Nanobody substitutions against a Sphingomonas hemerythrin-like protein

The binder covers a helical surface of a hemerythrin-like domain-containing protein from Sphingomonas, where aromatic and aliphatic side chains lie among arginines. It is a 119-residue nanobody, numbered sequentially along its chain rather than by an antibody scheme. All structures and binding effects here are model predictions, and experiments could show otherwise.

Target sequence: MTPSTCLTRLDEHQATILGILQRGERLLKAPERDAPALARARWELARALLAYQGFKHRELFDPVAASGCPRRAPVARRLKGECEAVGESFRAYVAKWSAVSVLDCWAEYQPAALRLIAQVRDHLARERRETAALLTA

Starting binder: QVQLVESGGGLVQAGGTLKLSCAASGSTPDFLMMAWYRQAPGKQRELVASIILNVWIDYADSVKGRFTISKDNAENTLYLRMNSLKPEDTAVYYCKAVVEDDDDFDDYWGQGTQVTVSS

A model of the two together, with the target as the first chain:
């Protein structure tokens, strides 16, 4: 895969994720507590994150890590580890909030959901910058 | 509509093995998540093991290396093989499924199966 094609596909994955996060944030800040819509956004996010993780590992991080390049391989391994850590954080979030009614725990749930959204946004922004640098080196 | 029926619980001596089953019946849904939770008396319900999107398998730290979650997609049955059981594993074990039905997401819980580990 060419660097230009890889970056275009990365941007498409991130746009999908960012769109879901924006909708989730709007739902969390609305006066109505639409638990079904929040659950839908959560599972859409899970699918988008899994697809993005699969793309990055298969098409970017694993090939670059295997290349043996002393400058690029360590960066790819670090980015893969960060990707895995975000996935673990997301799954812990899902496990916790799947065990209870979020409406019964809203005061705890809303800030936790907003923190998760912020964490994923920050991760995507960092990853985009570092991936662009990795592909142009 | 999905019904979850757990089985395989019982009394076992410490160090023993049990295999829990959770049979899913009803419509043939896409399972986004299937998981085992447990609740000991006086404690909050906690995750034991989960399968998310048929790819992500996670375990609570307290059971890692001793318990194995698996799923038979043809039979729509979730399993939990529990080895090296300890008295601390004594709890009611609940099966949970999250399914996608059209544009809706539905949560289902089983009624639970008791696991008692004697010393």
């Amino acid at each position: 895969m060419t660097p230009s094609t890889c970056l275009t596909r990365l941007d498409e994955h991130q746009a999908t994720i960012l769109g879901i996060l924006q909708r989730g944030e709007r739902l969390l800040k609305a006066p109505e507590r639409d638990a079904p819509a929040l659950a839908r956004a959560r599972w859409e996010l899970a699918r988008a994150l899994l697809a993005y993780q699969g793309f990055k590992h298969r098409e970017l991080f694993d090939p670059v890590a295997a290349s043996g390049c002393p400058r690029r391989a360590p960066v790819a391994r670090r980015l893969k580890g960060e990707c895995e850590a975000v996935g673990e954080s997301f799954r812990a979030y899902v496990a916790k909030w799947s065990a209870v009614s979020v409406l019964d725990c809203w005061a705890e749930y809303q800030p936790a959901a907003l923190r998760l959204i912020a964490q994923v946004r920050d991760h995507l922004a960092r990853e985009r910058r570092e991936t662009a640098a990795l592909l142009t080196a | 509509q999905v019904q979850l029926v757990e089985s395989g619980g019982g009394l076992v001596q410490a160090g023993g093995t049990l295999k829990l089953s959770c049979a899913a019946s009803g419509s043939t849904p896409d399972f986004l998540m299937m998981a085992w939770y447990r609740q000991a008396p006086g404690k909050q319900r906690e995750l034991v093991a989960s399968i998310i999107l048929n790819v992500w398998i996670d375990y609570a730290d307290s059971v890692k290396g001793r318990f194995t979650i698996s799923k038979d997609n043809a039979e729509n049955t979730l399993y939990l093989r529990m080895n090296s059981l300890k008295p601390e594993d004594t709890a009611v074990y609940y099966c949970k499924a999250v399914v996608e039905d059209d544009d809706d997401f539905d949560d289902y819980w089983g009624q639970g199966t008791q696991v008692t580990v004697s010393s």

Each variant is made from the baseline, the best design so far, and compared with it. Substitutions are always in the binder.

1. Asp103→Gly and Asp107→Glu both fall in CDR3. The backbone of Asp103 hydrogen-bonds to target Arg40, while Asp107 only grazes target Ser98. Together they are predicted to weaken affinity. Gly103 hardly reaches Arg40, Glu107 finds no steady partner, and hydrogen bonds to target Ala95 and Gln53 disappear elsewhere. The loop may sit differently, but neither substitution can be singled out.

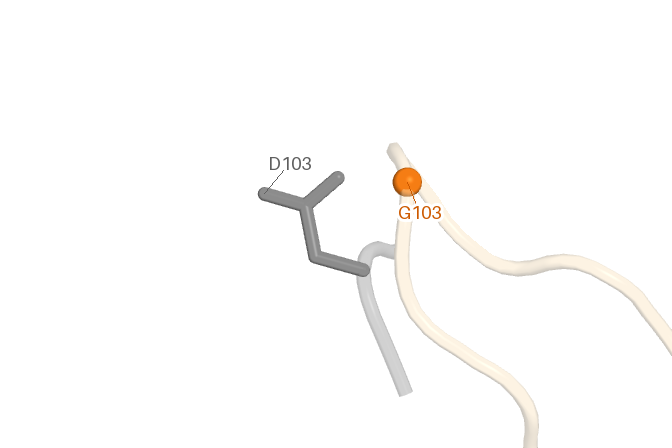
Asp103→Gly, with the old side chain gray and the new residue orange; target residues, blue in these close-ups, are too distant to be drawn here. Dashes in these pictures mark polar contacts in a single prediction; the description keeps to bonds found in a majority of the models.

2. Asp58→Leu changes a CDR2 residue that lies against target Arg91 and forms a salt bridge with it. Versus the baseline, this variant is predicted to be much the weaker binder. Leu58 packs against Arg91 and target Ala92 but cannot pair with a charge. In this setting, the nonpolar contact apparently does not repay the lost bridge.

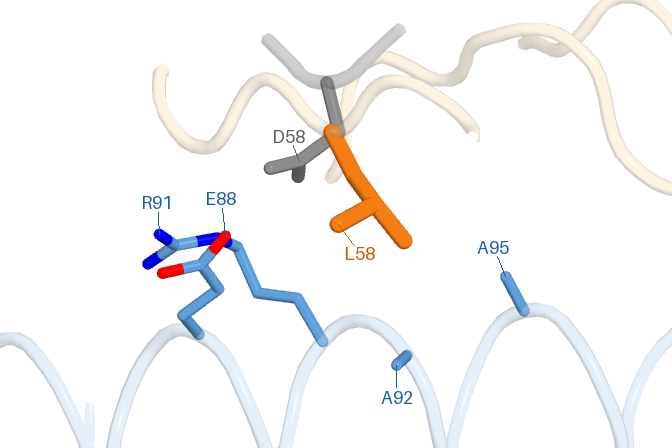
Asp58→Leu beside target Glu88, Arg91, Ala92 and Ala95.

3. Leu53→Met and Trp56→Met alter CDR2. Leu53 rests on target Ala46, Arg47 and Leu50, while Trp56 lies against target Leu49, Leu50 and Arg91 and hydrogen-bonds to target Gln53. The variant is a far weaker predicted binder than the baseline. Met53 keeps the leucine's contacts, but Met56 loses Leu49 and Gln53, and the Asp58 salt bridge also goes. Methionine lacks the indole's broad face and NH donor, which makes position 56 the likelier cause.

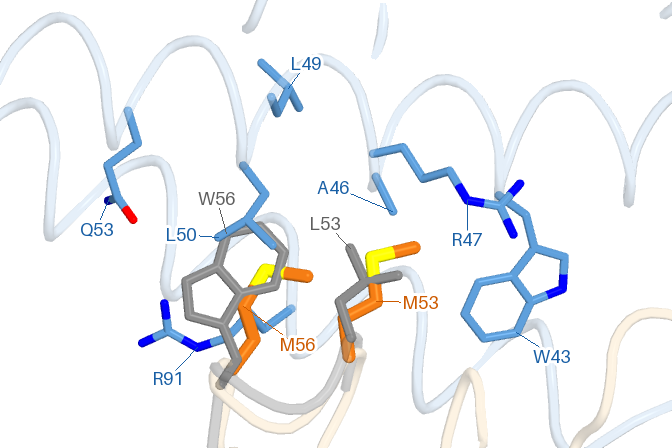
Leu53→Met and Trp56→Met, with target Ala46, Arg47, Leu49, Leu50, Gln53 and Arg91.

4. Asp58→Trp replaces the partner of target Arg91, and Phe105→Trp enlarges a CDR3 ring that lies on target Arg40 and Trp43. The pair is expected to lower affinity sharply. Trp58 spreads over target Arg91, Ala92 and Ala95, while Trp105 leaves Trp43 for target Pro36, Ala39 and Arg40. Framework Tyr37 loses its hydrogen bond to the Ala95 backbone, and framework Trp109 leaves target Ala99, suggesting that the added bulk shifts the binder.

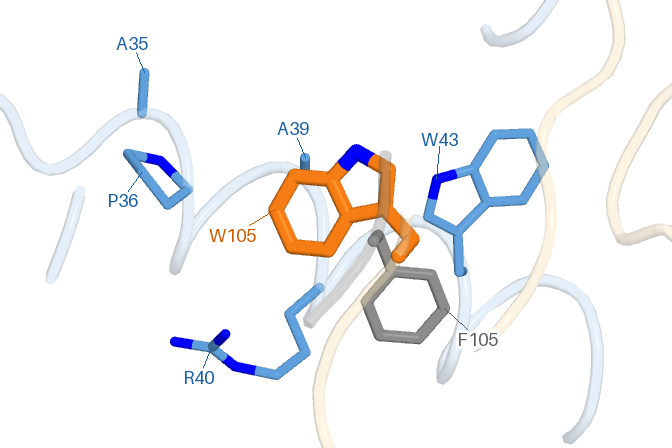
Phe105→Trp among target Pro36, Ala39, Arg40 and Trp43.

5. Leu32→Asp, Ile52→Trp, Asp58→Trp and Lys96→His span all three CDRs. Leu32 touches target Trp43, Ile52 and Asp58 meet target Arg91, and Lys96 hydrogen-bonds to the backbone of target Ser98. Against the baseline, the variant is predicted to bind far more weakly. It cannot be placed on the target reliably, so its contacts are unknown. A charge beside Trp43 and crowding around Arg91 are both plausible causes.

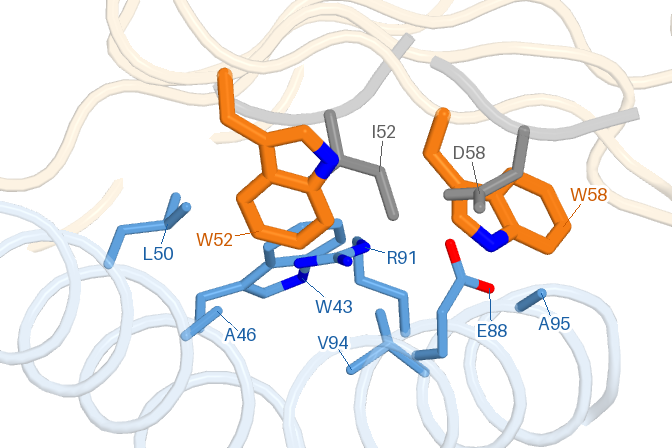
Ile52→Trp and Asp58→Trp near target Trp43, Leu50, Arg91 and Ala95.

6. Met33→Ser, Val55→Asp, Asp58→Gln and Lys96→Ser replace residues that contact target Trp43, Leu50, Arg91 and Ser98, respectively. This variant is modelled as a much weaker binder than the baseline. Ser33 scarcely reaches Trp43, Asp55 puts a charge against Leu50, Gln58 moves to target Ala92, and Ser96 has no lasting contact. The losses probably add up, despite a new hydrogen bond from the backbone of binder Ile57 to Arg91.

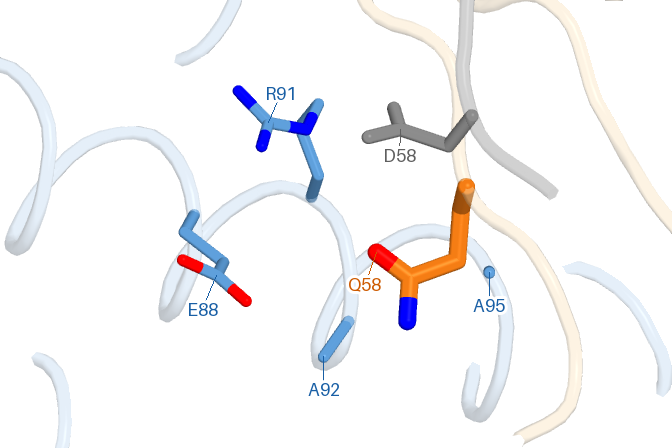
Asp58→Gln with target Glu88, Arg91, Ala92 and Ala95.

7. Leu53→Gly removes the CDR2 side chain that rests on target Ala46, Arg47 and Leu50. The substitution is predicted to improve affinity. Gly53 only brushes Leu50, but other binder residues gain contacts: Trp56 packs against target Gln53, Lys96 adds a hydrogen bond to target Ser98, and Glu100 lies against its salt-bridge partner Arg47. Removing bulk may let the binder settle closer, or glycine may suit the loop's backbone shape. This variant becomes the baseline.

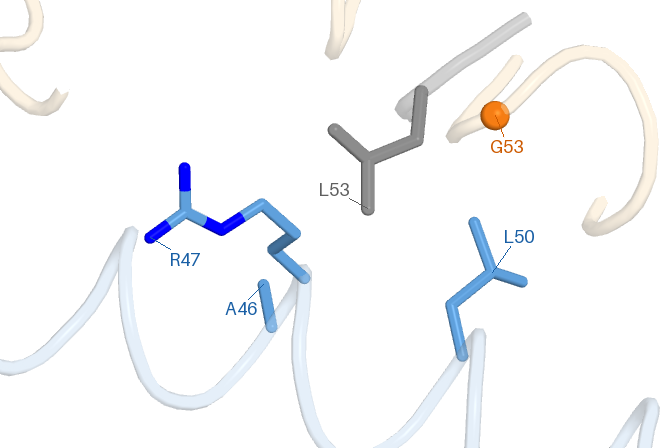
Leu53→Gly opposite target Ala46, Arg47 and Leu50.

8. Asp58→Leu comes with Val98→Ala, Glu100→Asp and Asp103→Gly in CDR3. Asp58 and Glu100 pair with target Arg91 and Arg47, Val98 touches target Trp43, and Asp103 now only skims target Arg40 and Glu44. Versus the baseline, the variant is predicted to bind about equally well and is not kept. Ala98 still reaches Trp43, Asp100 keeps its salt bridge, and Leu58 packs on Arg91. Leucine is tolerated here, unlike in variant 2, so the cost of losing Asp58 seems to depend on the surrounding residues.

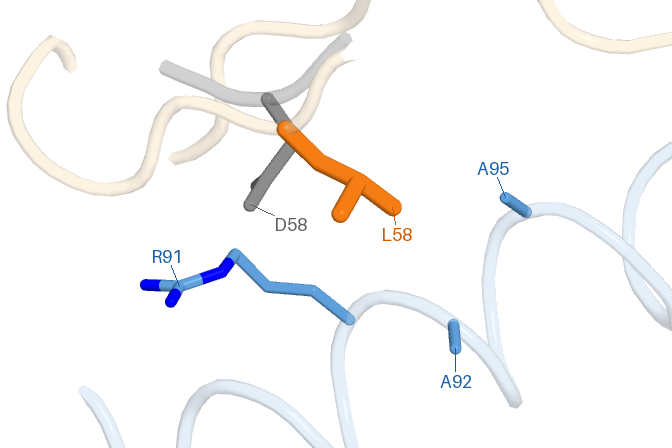
Asp58→Leu next to target Arg91, Ala92 and Ala95.

9. Asp107→Met replaces a CDR3 carboxylate that, in this baseline, hydrogen-bonds to target Trp43. The variant is a weaker predicted binder than the baseline. Met107 packs against target Ala39 and Trp43 without that bond, and binder Tyr37 and Lys96 each give up a hydrogen bond, to target Ala95 and Ser98. A new salt bridge from binder Asp104 to target Arg40 does not compensate. Position 107 likely prefers a good acceptor for the indole NH.

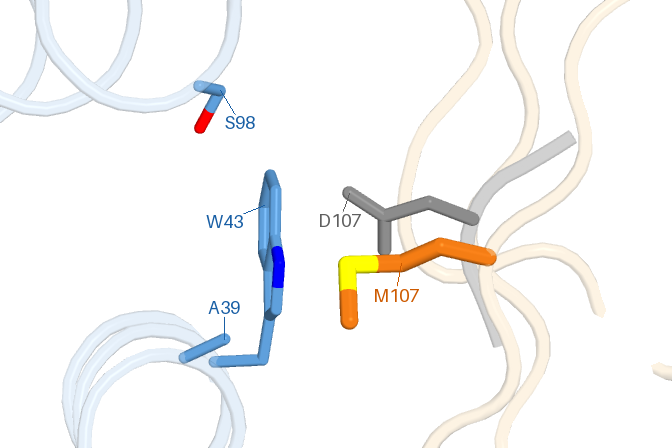
Asp107→Met with target Ala39, Trp43 and Ser98.

10. Met33→Tyr in CDR1 joins Asp58→Tyr, Glu100→Asp and Asp103→Gly. Met33 lies on target Trp43, Asp58 and Glu100 bridge to target Arg91 and Arg47, and Asp103 is at the margin. The set leaves predicted affinity about as it is, and the baseline stays. Tyr33 keeps the Trp43 contact, Asp100 keeps its bridge, and Tyr58 covers target Arg91, Ala92 and Ala95. The wider packing may offset the loss of the Arg91 bridge and of hydrogen bonds to Ala95 and target Ser98.

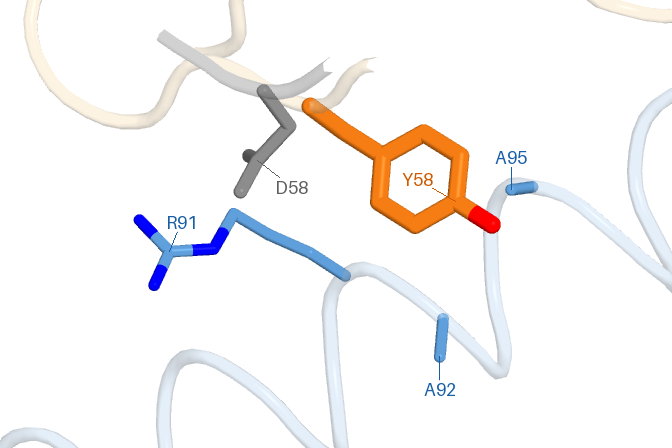
Asp58→Tyr against target Arg91, Ala92 and Ala95.

11. Val98→Met and Glu100→Gln alter CDR3, where Val98 touches target Trp43 and Glu100 forms a salt bridge with target Arg47. Compared with the baseline, the variant is expected to be far the weaker binder. No dependable binding pose emerges. Glutamine lacks the charge that aspartate preserved, and methionine may crowd Trp43, but the effects cannot be separated.

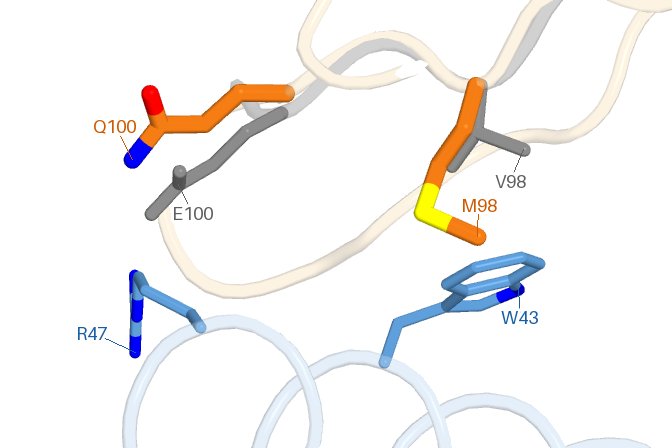
Val98→Met and Glu100→Gln, laid onto the earlier design's pose beside target Trp43 and Arg47.

12. Asp58→Trp, now alone, replaces the salt-bridge partner of target Arg91. This variant is predicted to be a much weaker binder than the baseline. Trp58 lies on Arg91 and target Ala95, while Tyr37 loses its bond to the Ala95 backbone and Lys96 loses one to target Ser98. The large ring probably disturbs neighboring contacts without making up for the missing charge.

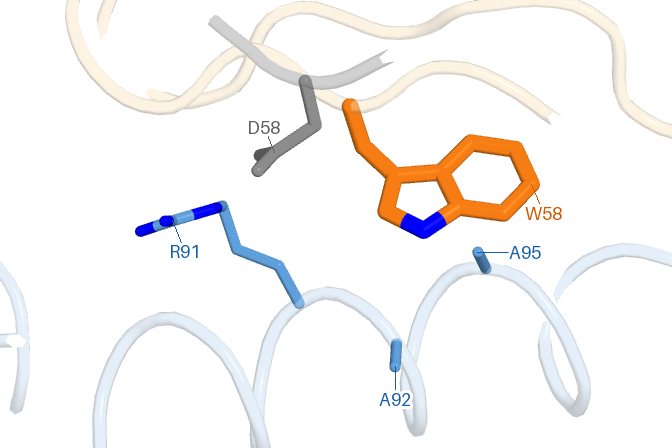
Asp58→Trp facing target Arg91, Ala92 and Ala95.

13. Met33→Phe and Asp107→Glu both border target Trp43, which Met33 meets by packing and Asp107 by a hydrogen bond. Together they raise predicted affinity. Phe33 reaches target Val94 as well as Trp43. Glu107 keeps the hydrogen bond, packs against the indole and forms a salt bridge with target Arg42. Either the ring's breadth or the acid's extra reach could explain the gain. Glu107 also appeared in variant 1, so it may need the right setting. Both substitutions enter the baseline.

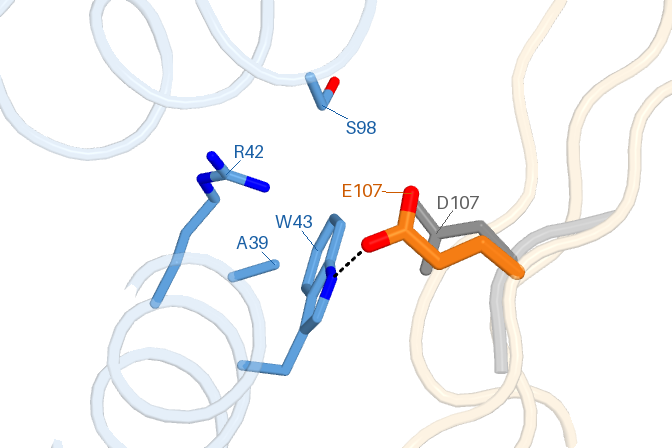
Asp107→Glu among target Ala39, Arg42, Trp43 and Ser98.

14. Phe33→Tyr accompanies Val55→Thr, Ile57→Phe and Asp58→Leu in CDR2. Phe33 spans target Trp43 and Val94, Val55 touches target Leu50, Ile57 has no steady contact, and Asp58 pairs with target Arg91. Versus the baseline, the variant is predicted to be the stronger binder. Tyr33 keeps the ring's contacts, Thr55 eases away from Leu50, and Arg91 now meets the Phe57 backbone through a hydrogen bond and Leu58 through packing. Tyr37 and Trp56 gain packing on target Ala95 and Gly87, though Glu107 loses its bridge to target Arg42. This new hold on Arg91 may stand in for the charge pair, but no single substitution can take the credit. All four are carried forward.

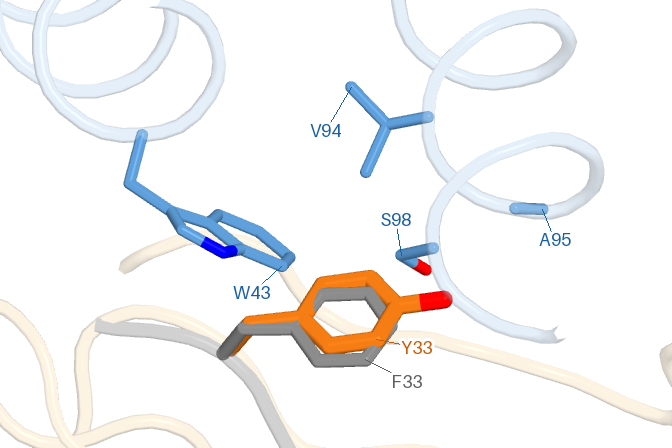
Phe33→Tyr with target Trp43, Val94, Ala95 and Ser98.

15. Ile52→Leu, Gly53→Ser, Glu100→Gln and Phe105→Trp change CDR2 and CDR3. Ile52 touches target Arg91, Gly53 grazes target Leu50, Glu100 pairs with target Arg47, and Phe105 lies on target Trp43 and Glu44. The variant is computed to be a far weaker binder than the baseline. Leu52 turns to target Ala46 and Leu50, Ser53 meets Leu50, and Gln100 holds Arg47 by only a hydrogen bond. Trp105 adds contact with target Arg40 and Arg47. The lost charge and the refilled position 53 may outweigh that extra packing.

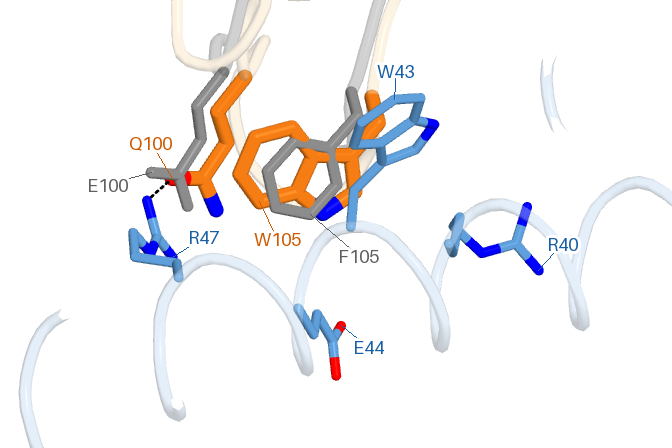
Glu100→Gln and Phe105→Trp beside target Arg40, Trp43, Glu44 and Arg47.

16. Thr55→Arg, Phe57→Trp, Lys96→His and Phe105→Met come together. Thr55 skims target Leu50, the Phe57 backbone bonds to target Arg91, Lys96 bonds to the backbone of target Ser98, and Phe105 rests on target Trp43 and Glu44. The combination is expected to weaken affinity. Arg55 packs on Leu50, Trp57 keeps the backbone bond, and Met105 adds target Arg47, but His96 makes only glancing contact. The lost lysine bond and the missing ring at 105 are plausible causes.

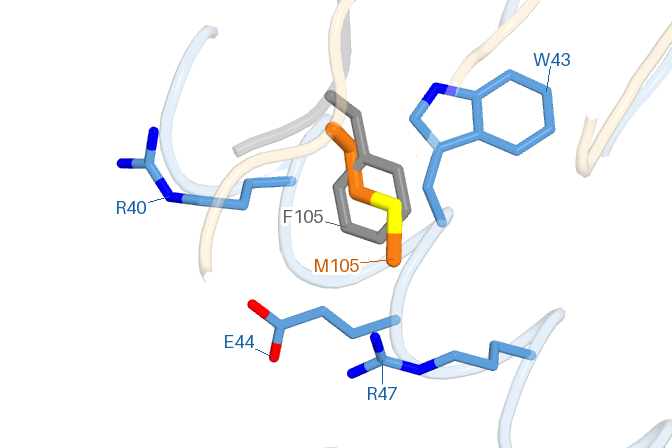
Phe105→Met near target Arg40, Trp43, Glu44 and Arg47.

17. Gly53→Ser and Phe105→Leu replace a glycine that grazes target Leu50 and a ring that lies on target Trp43 and Glu44. Against the baseline, this variant is predicted to bind much more weakly. Both new residues keep the same partners, although Tyr33 leaves target Val94 and Ile52 leaves target Arg91. The contacts explain little of so large a drop; serine may strain the loop, or leucine may cover Trp43 less well.

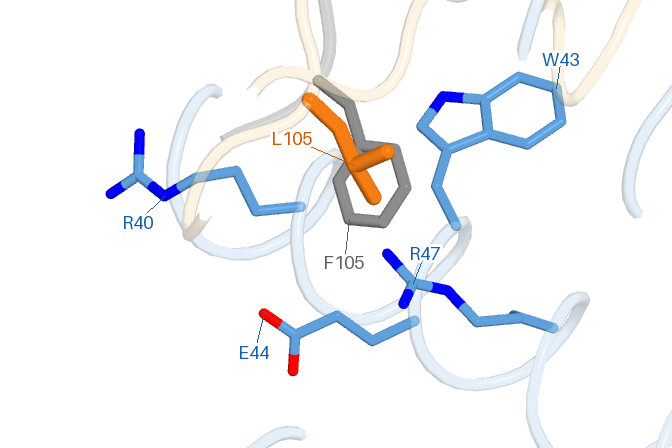
Phe105→Leu with target Arg40, Trp43, Glu44 and Arg47.

18. Tyr33→Phe removes the hydroxyl from the CDR1 ring that spans target Trp43 and Val94. In predicted binding, the variant is about the same as the baseline, which is retained. Phe33 keeps both contacts. The ring appears to matter more than the hydroxyl, which suggests that variant 14 owes its gain to the CDR2 substitutions.

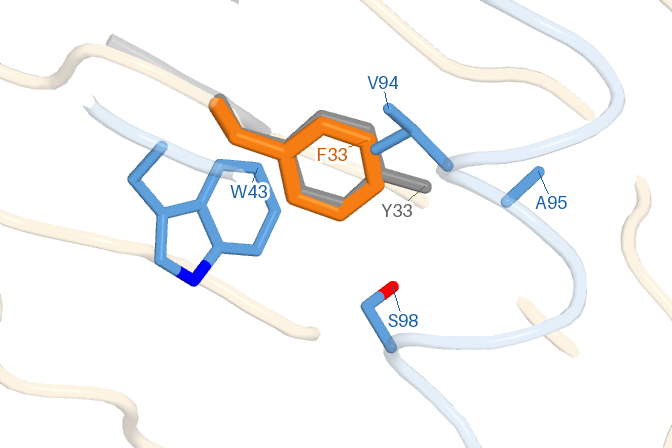
Tyr33→Phe beside target Trp43, Val94, Ala95 and Ser98.

The best design is variant 14, which carries Met33→Tyr, Leu53→Gly, Val55→Thr, Ile57→Phe, Asp58→Leu and Asp107→Glu relative to the start. It is predicted to bind far better than the starting design, and its interface is modelled with confidence.

Final binder: QVQLVESGGGLVQAGGTLKLSCAASGSTPDFLYMAWYRQAPGKQRELVASIIGNTWFLYADSVKGRFTISKDNAENTLYLRMNSLKPEDTAVYYCKAVVEDDDDFDEYWGQGTQVTVSS

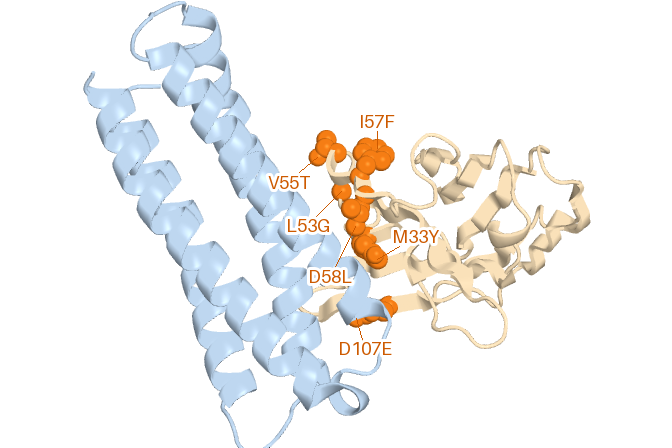
The final complex, with the target pale blue, the binder pale orange and side chains that differ from the start as orange spheres.

The predictions favor a binder that surrounds target Trp43 with nonpolar side chains and an acceptor: Leu32, Val98, Phe105, a Phe or Tyr at 33 that also reaches target Val94, and an acid at 107. They also favor a negative charge at 100 for target Arg47, with either Glu or Asp keeping the bridge.

In CDR2, the favored arrangement is glycine at 53 and tryptophan at 56, whose ring fits among target Leu49, Leu50, Gln53, Gly87, Phe90 and Arg91. Arg91 can be held by Asp58, or by Leu58 together with a backbone hydrogen bond from position 57. Binder Tyr37, Leu47, Lys96 and Trp109 cover target Ala95, Ser98 and Ala99.

The substitutions to avoid, on these predictions, are tryptophan at 58, methionine at 107, and leucine at 58 without supporting changes. Replacing Trp56, Lys96 or Phe105, neutralizing Glu100, or putting serine at 53 also looks unfavorable, though each is seen only in combination. Extra contact is a poor guide on this surface, where larger side chains often touch more of the target while predicted affinity falls.